# A nanobody against Parasphingorhabdus CutA

The starting design was a 124-residue nanobody that sat across helices and neighbouring loops of its target, the divalent-cation tolerance protein CutA from Parasphingorhabdus. All structures here are models, and every verdict on binding is a prediction drawn from them, not a measurement.

Target sequence: MTGSLSLIYSTFGSEEEARDVAKTLLLEKLIACANHFPAILSQYEYQGKFHEDREFPVLFKTAPELVKPAGERLLGLHSFDTPAVLHWQVEASNPGYEKWLLGQLIKPPR

Starting nanobody: DVQLVESGGGLVQPGGSLRLSCAYSGSIFSIIVIDWYRQAPGKERELVAGILILLDSNADSTNYADSVKGRFTISRDSAKNTVYLQMNSLKPEDTAVYYCNARQVRDGVEYEYWGQGTQVTVSS

The two are predicted to dock like this:
């Protein structure tokens, strides 16, 4: 496996926002895929208060070289003051999937 | 549409430096990719360096051909909508016409634009 992929994880306050953000990133070719998950319970402290909220997680799939611009675009689209935008690099076990994914993204001409 | 204006080419001695500029204007979406290509006589056009620019952000993504790493630097001035290629330690092998290329994507459609090129000659 010579190529690598990257995952980006974020959560949203509504399904509608999650879908709109994912669509924008897809149509800009910054990501190739977005997996939407059922709502989760998020527990955290913020500004000295304990919170429990429903949030809608999304796993975005892209190339390592697009992680920074995709992450920045996601931050700009996100409605939260301090959204989670986390990423990590992964290896694809399926070369056909890897090729398809990379083929969906904005690239320099050859 | 996007317009590209290259400048900064010329004649320089080996070991010298030049800075190329690519000014881009027109209908700019949220993301624009600016690449420098070069083509030497009798050779295929090759990628030299590229920068992906997200408007209203400083999170640029840059890349370089192996033959220019450590010698060339791509950068931008967002206030002037201009991308620069700083070329240091120039060699005769760097002699070529240098082209600026722009690409943007809207609604899943990719648009591509080329400048007319600027000549760089490295000779004693």

Residues are numbered sequentially along each chain, not by an antibody scheme. CDR1 lay against target Glu28, Leu30 and Ile106, while CDR2 covered the helix bearing Pro69, Glu72 and Arg73. CDR3 reached from target Leu27 to Lys107.

Each variant was made from, and compared with, the parent, meaning the best design so far. Changed residues always belong to the nanobody, and the residues they touch to the target.

## The surface around target Glu28 and Pro69

The first variant was Ser30Lys + Val105Asp. Ser30 had hydrogen-bonded to target Glu28, and Val105 had packed against Glu28, Lys29 and Ile106. The pair was predicted to diminish binding sharply, and no reliable pose emerged. A carboxylate in a nonpolar contact beside Glu28 may have been costly, though the lysine could also have contributed.

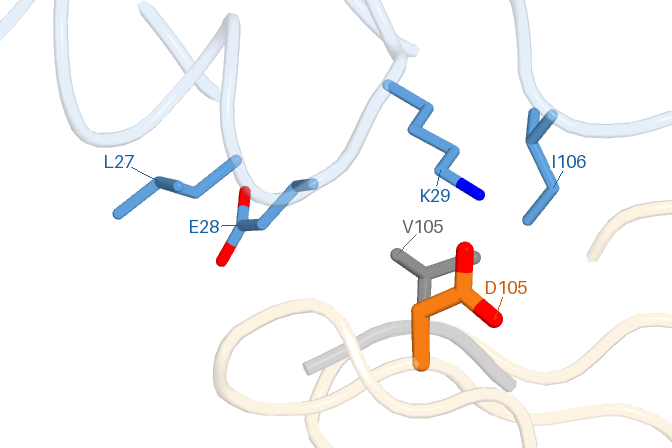
Val105Asp near target Leu27, Glu28, Lys29 and Ile106, with the old side chain gray, the new one orange and target residues blue. Throughout, dashed lines are the polar contacts of just the one model drawn; the text goes by what most predictions agree on, which may be fewer bonds.

Leu52Arg + Arg103Leu replaced a leucine resting on target Pro69 and an arginine that lay against Lys107 and hydrogen-bonded to its backbone. This was predicted to destabilize the complex severely. The nanobody's placement became uncertain, perhaps because a charge entered a nonpolar patch while a hydrogen-bond donor was lost.

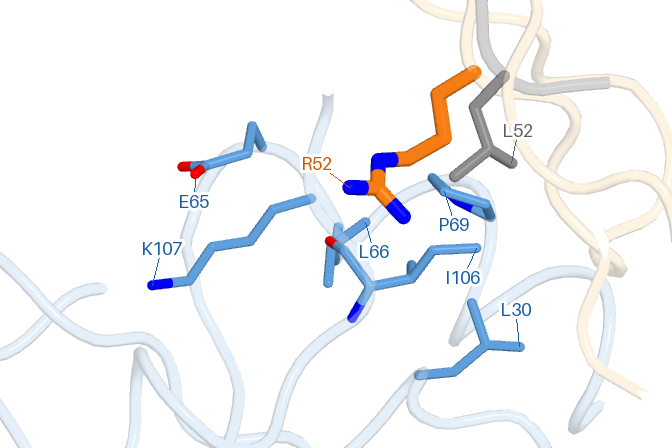
Leu52Arg, laid onto the parent's pose, near target Leu30, Leu66 and Pro69.

In Arg106Lys + Gly108Tyr, the old arginine had only grazed target Leu27, while the glycine shared a backbone hydrogen bond with it. The variant was predicted to be neutral. Tyr108 kept that bond and added packing on Leu26 and Leu27, and Lys106 stayed marginal. The extra contact brought no evident gain, so the parent was retained.

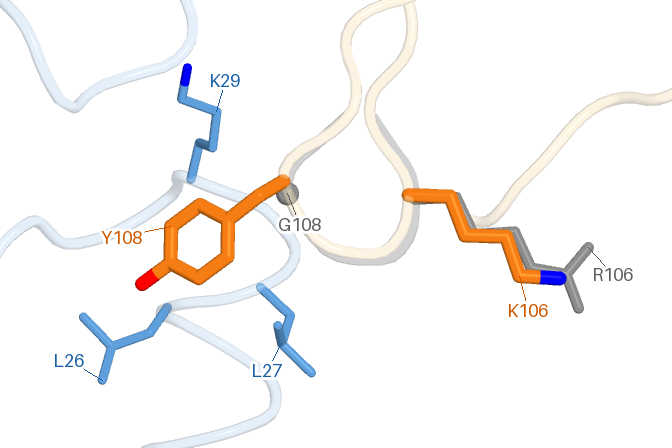
Gly108Tyr and Arg106Lys beside target Leu26, Leu27 and Lys29.

Ile31Tyr + Glu110Leu altered an isoleucine packed on target Glu28 and Leu30, and a glutamate at the fringe of Lys29, Ile106 and Lys107. Together they were predicted to be strongly deleterious. With no dependable pose, this variant alone could not separate the added bulk at 31 from the lost charge near two target lysines.

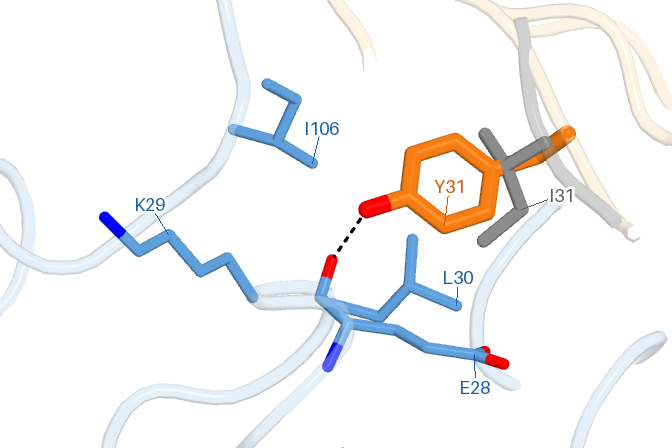
Ile31Tyr with target Glu28, Lys29, Leu30 and Ile106.

## The target's C-terminal loop and nearby residues

Ser30Gln + Asp35Leu changed the serine bonded to target Glu28 and an aspartate that brushed Pro109. Binding was predicted to stay about the same. Gln30 lay against Arg73, Leu35 met Pro108, and nanobody Ser57 gained contact with Glu72. The new packing may simply have offset the lost hydrogen bond.

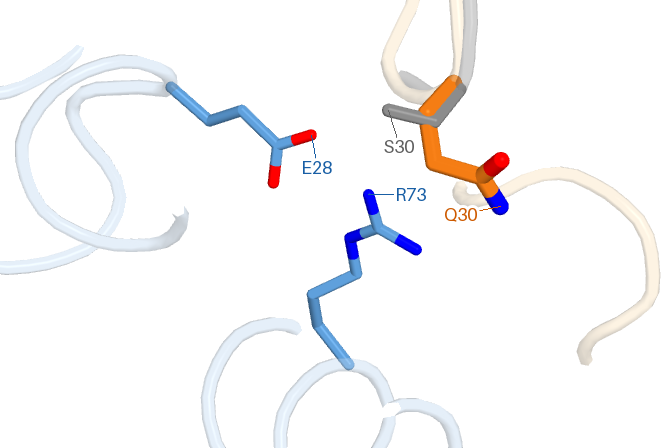
Ser30Gln with target Glu28 and Arg73.

Next came Asn101Gly + Glu110Asp. Asn101 had no steady partner, and Glu110 only skimmed target Lys29, Ile106 and Lys107. These changes were also predicted to be neutral. Asp110 formed a salt bridge with Lys29, Gly101 grazed Pro109, and nanobody Asp35 settled on that proline. Exposed salt bridges compete with water, which may explain the lack of benefit.

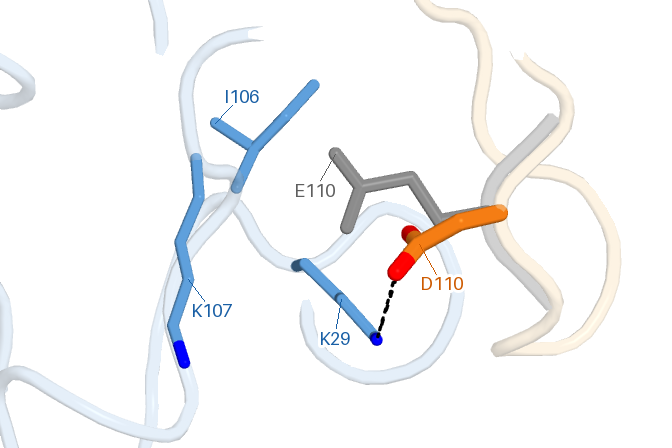
Glu110Asp near target Lys29, Ile106 and Lys107.

Asn101Gly + Asp107Val paired the same glycine with replacement of an aspartate at the edge of target Leu27. The combination was predicted to diminish binding. Gly101 had no steady contact and Val107 remained peripheral, so the contacts offered no explanation.

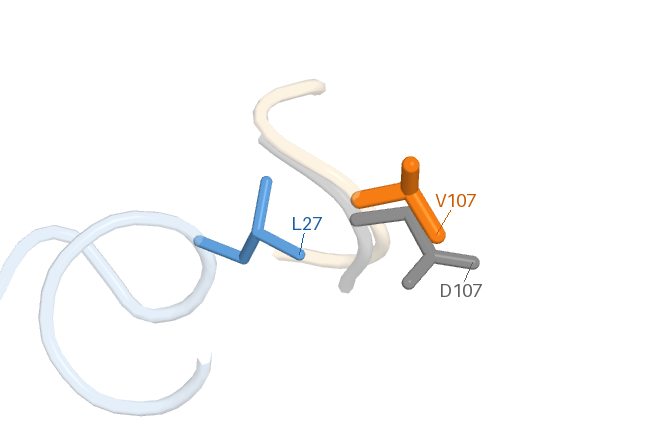
Asp107Val beside target Leu27.

Val33Ala + Leu52Pro changed the residues packed on target Ile106 and Pro69, respectively. A large loss of binding was predicted, with no trustworthy pose. Both changes shortened nonpolar contacts, and proline may also have distorted CDR2.

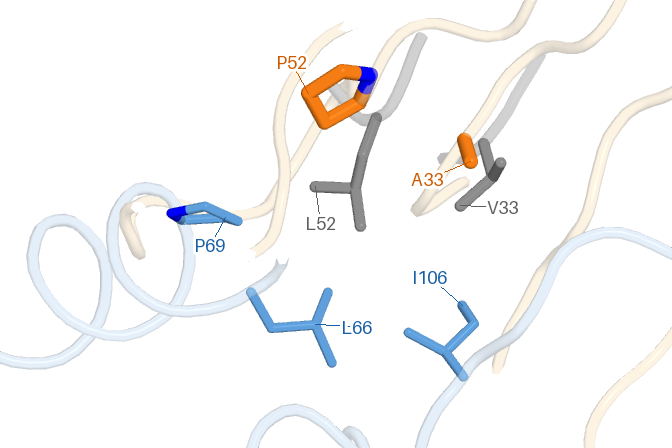
Leu52Pro and Val33Ala, laid onto the parent's pose, with target Leu66, Pro69 and Ile106.

## The patch around target Leu30

Ser30Glu + Ile31Tyr replaced the serine bonded to target Glu28 and the isoleucine against Glu28 and Leu30. This variant was predicted to boost binding and became the parent. Tyr31 kept the old packing, reached Ile106 and hydrogen-bonded to the Glu28 backbone. Glu30 packed on Arg73 and Glu28, despite sharing the latter's charge, and nanobody Ser57 met Glu72. The tyrosine's ring and hydroxyl plausibly suited this mixed surface, which cast suspicion on Glu110Leu in the earlier pairing.

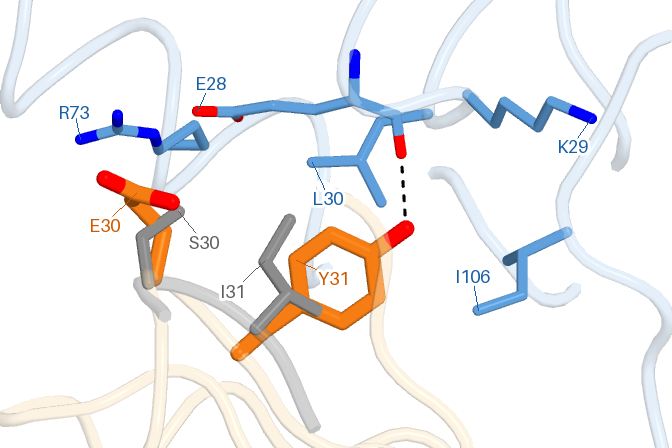
Ile31Tyr and Ser30Glu against target Glu28, Leu30, Arg73 and Ile106.

Glu30Tyr + Ala59Phe put rings in place of the glutamate between target Glu28 and Arg73 and an alanine against Lys68 and Glu72. They were predicted to destabilize the complex greatly. Tyr30 kept both neighbours and hydrogen-bonded to Arg73, and Phe59 added Pro69. However, nanobody Leu54 lost Arg73 and Ser57 lost its packing on Glu72, suggesting that the bulk displaced CDR2.

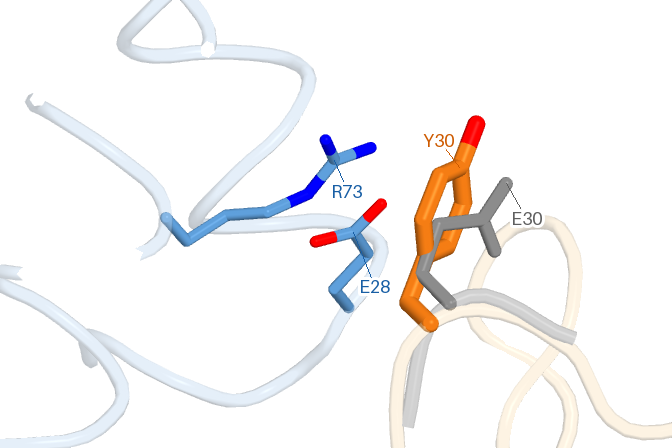
Glu30Tyr with target Glu28 and Arg73.

Val105Ala + Glu110Leu trimmed the valine against target Glu28, Lys29 and Ile106 and replaced the glutamate bordering Lys29, Ile106 and Lys107. The pair was predicted to be highly deleterious, and the pose was unresolved. Lost packing and lost charge were both plausible causes.

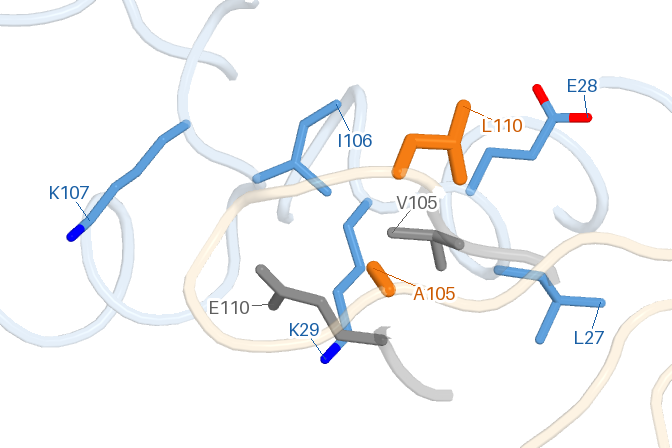
Val105Ala and Glu110Leu near target Glu28, Lys29, Ile106 and Lys107.

Leu52Phe + Leu54Val changed the CDR2 leucines that touched target Pro69 (position 52) and Glu72 and Arg73 (position 54). The changes were predicted to stabilize the complex and were carried forward. Phe52 spanned Leu30, Leu66 and Pro69, while Val54 added Pro69 to its contacts. Nanobody Ser61 traded its bond to the Glu65 backbone for packing on Lys68, and Ser57 and Ala59 lost packing on Glu72 and Lys68, respectively. The ring probably filled a hydrophobic patch that leucine had only partly covered.

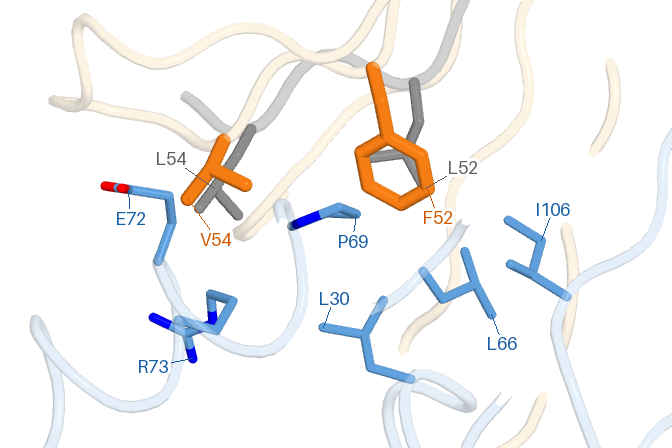
Leu52Phe and Leu54Val against target Leu30, Leu66, Pro69, Glu72 and Arg73.

## The CDR3 tip and the target's charged helix

Arg106Tyr + Asp107Asn changed two residues with only glancing contact to target Leu27. Binding was predicted to diminish. Tyr106 found no steady partner and Asn107 stayed marginal, although nanobody Glu30 gained a salt bridge with Arg73. These contacts did not account for the decline.

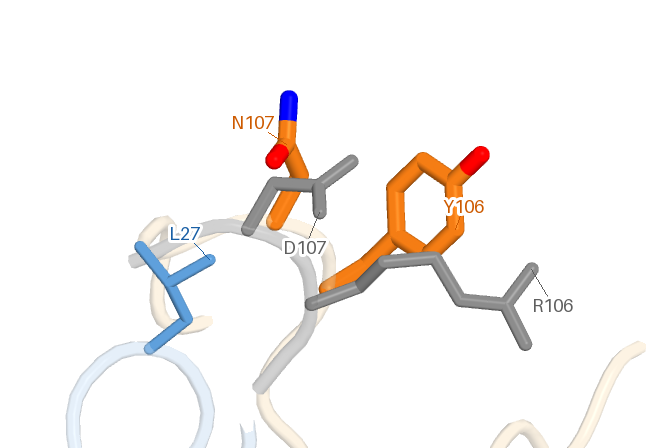
Asp107Asn and Arg106Tyr near target Leu27.

Glu30Asn + Ser57Asn replaced the glutamate between target Glu28 and Arg73 and a serine hydrogen-bonded to Glu72. The variant was predicted to be deleterious. Yet Asn30 hydrogen-bonded to both neighbours, Asn57 kept the bond to Glu72 and packed on it, and nanobody Glu110 formed a salt bridge with Lys29. The added polar contacts left the loss unexplained.

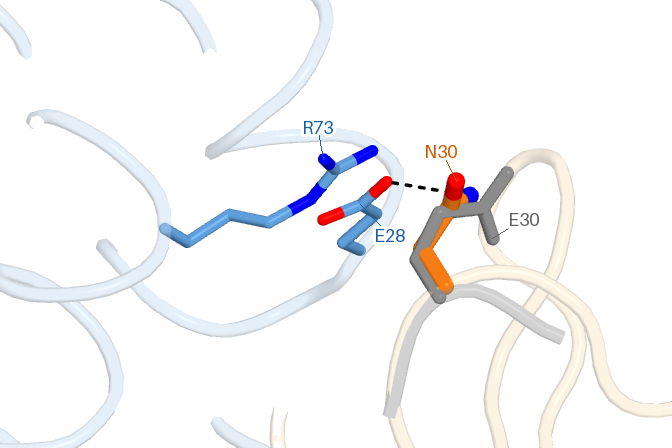
Glu30Asn with target Glu28 and Arg73.

In Val105Leu + Glu112His, the valine had packed on target Glu28, Lys29 and Ile106, whereas the glutamate had no lasting contact. The complex was predicted to be heavily destabilized, and no credible pose remained. As only Val105 had touched the target steadily, leucine's different shape was the likelier cause.

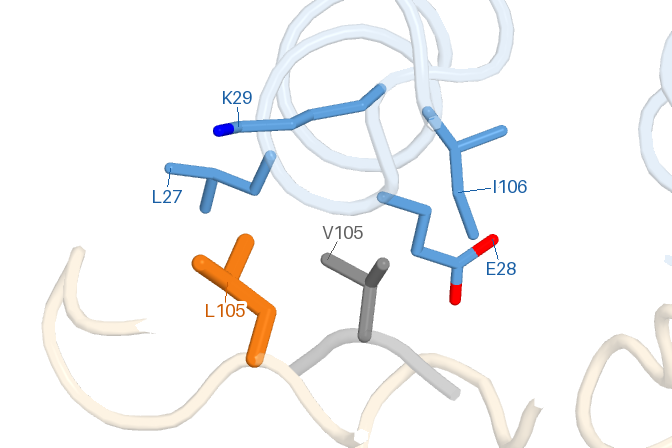
Val105Leu near target Leu27, Glu28, Lys29 and Ile106.

Phe52Leu + Arg106Tyr removed the ring on target Leu30, Leu66 and Pro69, along with the arginine skirting Leu27. This was predicted to diminish binding steeply. Leu52 held only Pro69, Tyr106 had no steady contact, and nanobody Val54 lost Arg73. Gains elsewhere, including a salt bridge from nanobody Glu30 to Arg73, did not compensate. The other variant containing Arg106Tyr had suffered less, pointing to the ring's importance.

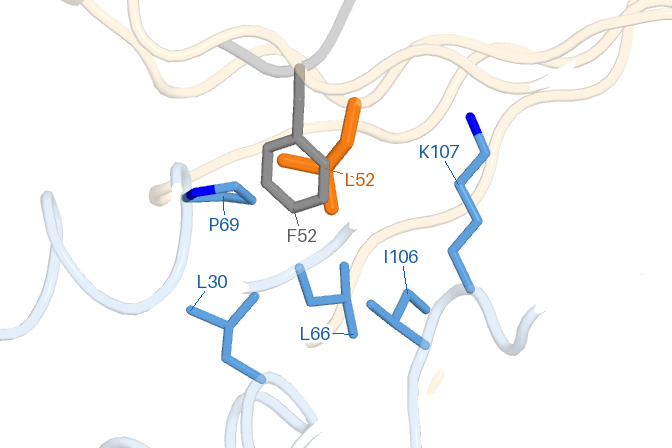
Phe52Leu with target Leu30, Leu66 and Pro69.

Arg103Ala + Glu110Trp changed an arginine that bonded to the target Lys107 backbone and packed on Pro109, and a glutamate now resting on Ile106. The prediction was strongly deleterious, with no settled pose. Alanine could not supply the side-chain hydrogen bond, and tryptophan may have crowded the loop.

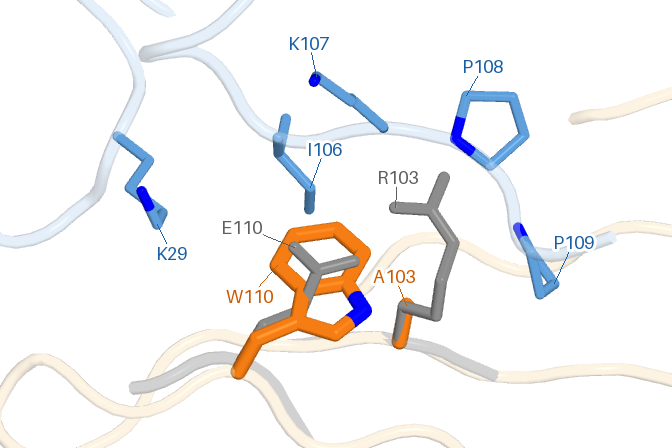
Glu110Trp and Arg103Ala, laid onto the parent's pose, near target Lys29, Ile106, Lys107 and Pro109.

Ala59Gln + Gly108Val enlarged the alanine on target Glu72 and the glycine backbone-bonded to Leu27. The two were predicted to destabilize the complex drastically, leaving the pose uncertain. Position 108 had accepted tyrosine, so size alone seemed an unlikely cause there. Valine's branching may have strained the turn, or glutamine may have fitted poorly.

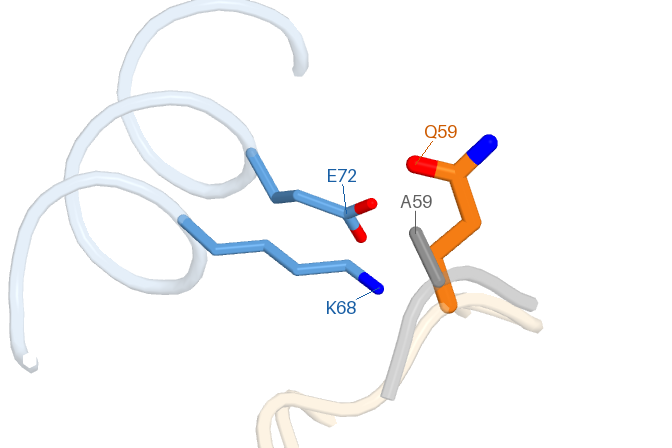
Ala59Gln beside target Lys68 and Glu72.

Glu30Ser + Ala59Asp changed the glutamate against target Glu28 and Arg73 and the alanine on Glu72. The pair was predicted to be beneficial and was kept. Ser30 regained its hydrogen bond to Glu28, Asp59 packed on Lys68 and Glu72 and formed a salt bridge with the lysine, and nanobody Ser57 packed on Glu72 again. Relieved repulsion at Glu28 and the new ion pair may both have helped, despite Asp59 lying near acidic Glu72.

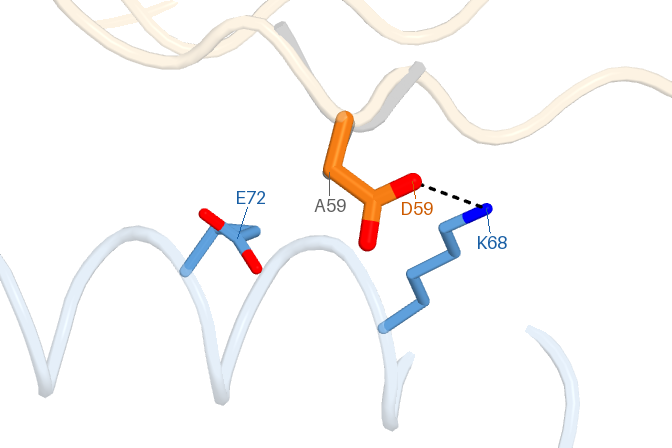
Ala59Asp with target Lys68 and Glu72.

## The whole interface

That variant was the best overall, with a confidently modelled interface and far better predicted binding than the start. Its net changes were Ile31Tyr + Leu52Phe + Leu54Val + Ala59Asp.

Final nanobody: DVQLVESGGGLVQPGGSLRLSCAYSGSIFSYIVIDWYRQAPGKERELVAGIFIVLDSNDDSTNYADSVKGRFTISRDSAKNTVYLQMNSLKPEDTAVYYCNARQVRDGVEYEYWGQGTQVTVSS

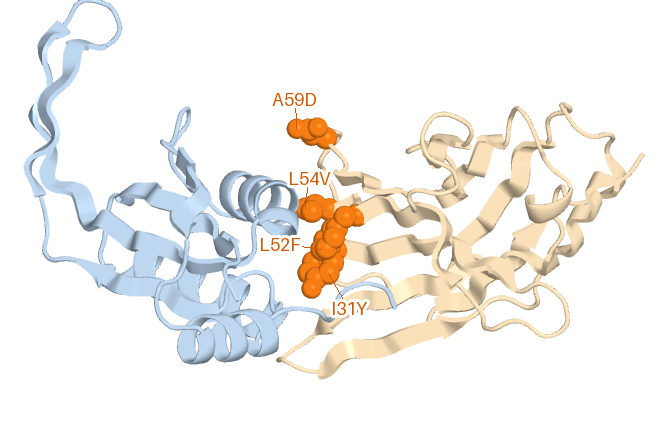
The final complex, with the target pale blue, the nanobody pale orange and side chains that differ from the start as orange spheres.

The predictions favored aromatic cover for the target's nonpolar patch: nanobody Phe52 on Leu30, Leu66 and Pro69, and Tyr31 on Leu30 and Ile106, with a hydrogen bond to the Glu28 backbone. Around these they favored compact side chains, with Val54 on the helix, Ser30 bonded to target Glu28, Ser57 bonded to Glu72 and Asp59 paired with Lys68. In CDR3 they favored keeping Val105 against target Glu28, Lys29 and Ile106, Arg103 bonded to the Lys107 backbone, the backbone bond from position 108 to Leu27, and an acidic residue at 110.

Because changes came in pairs, individual effects remained inferences. The predictions argued against replacing Arg103 or Val105, against arginine, proline or a return to leucine at 52, against hydrophobic residues at 110, and against rings at 30 and 59 together. Extra contacts at the rim did not reliably improve predicted binding.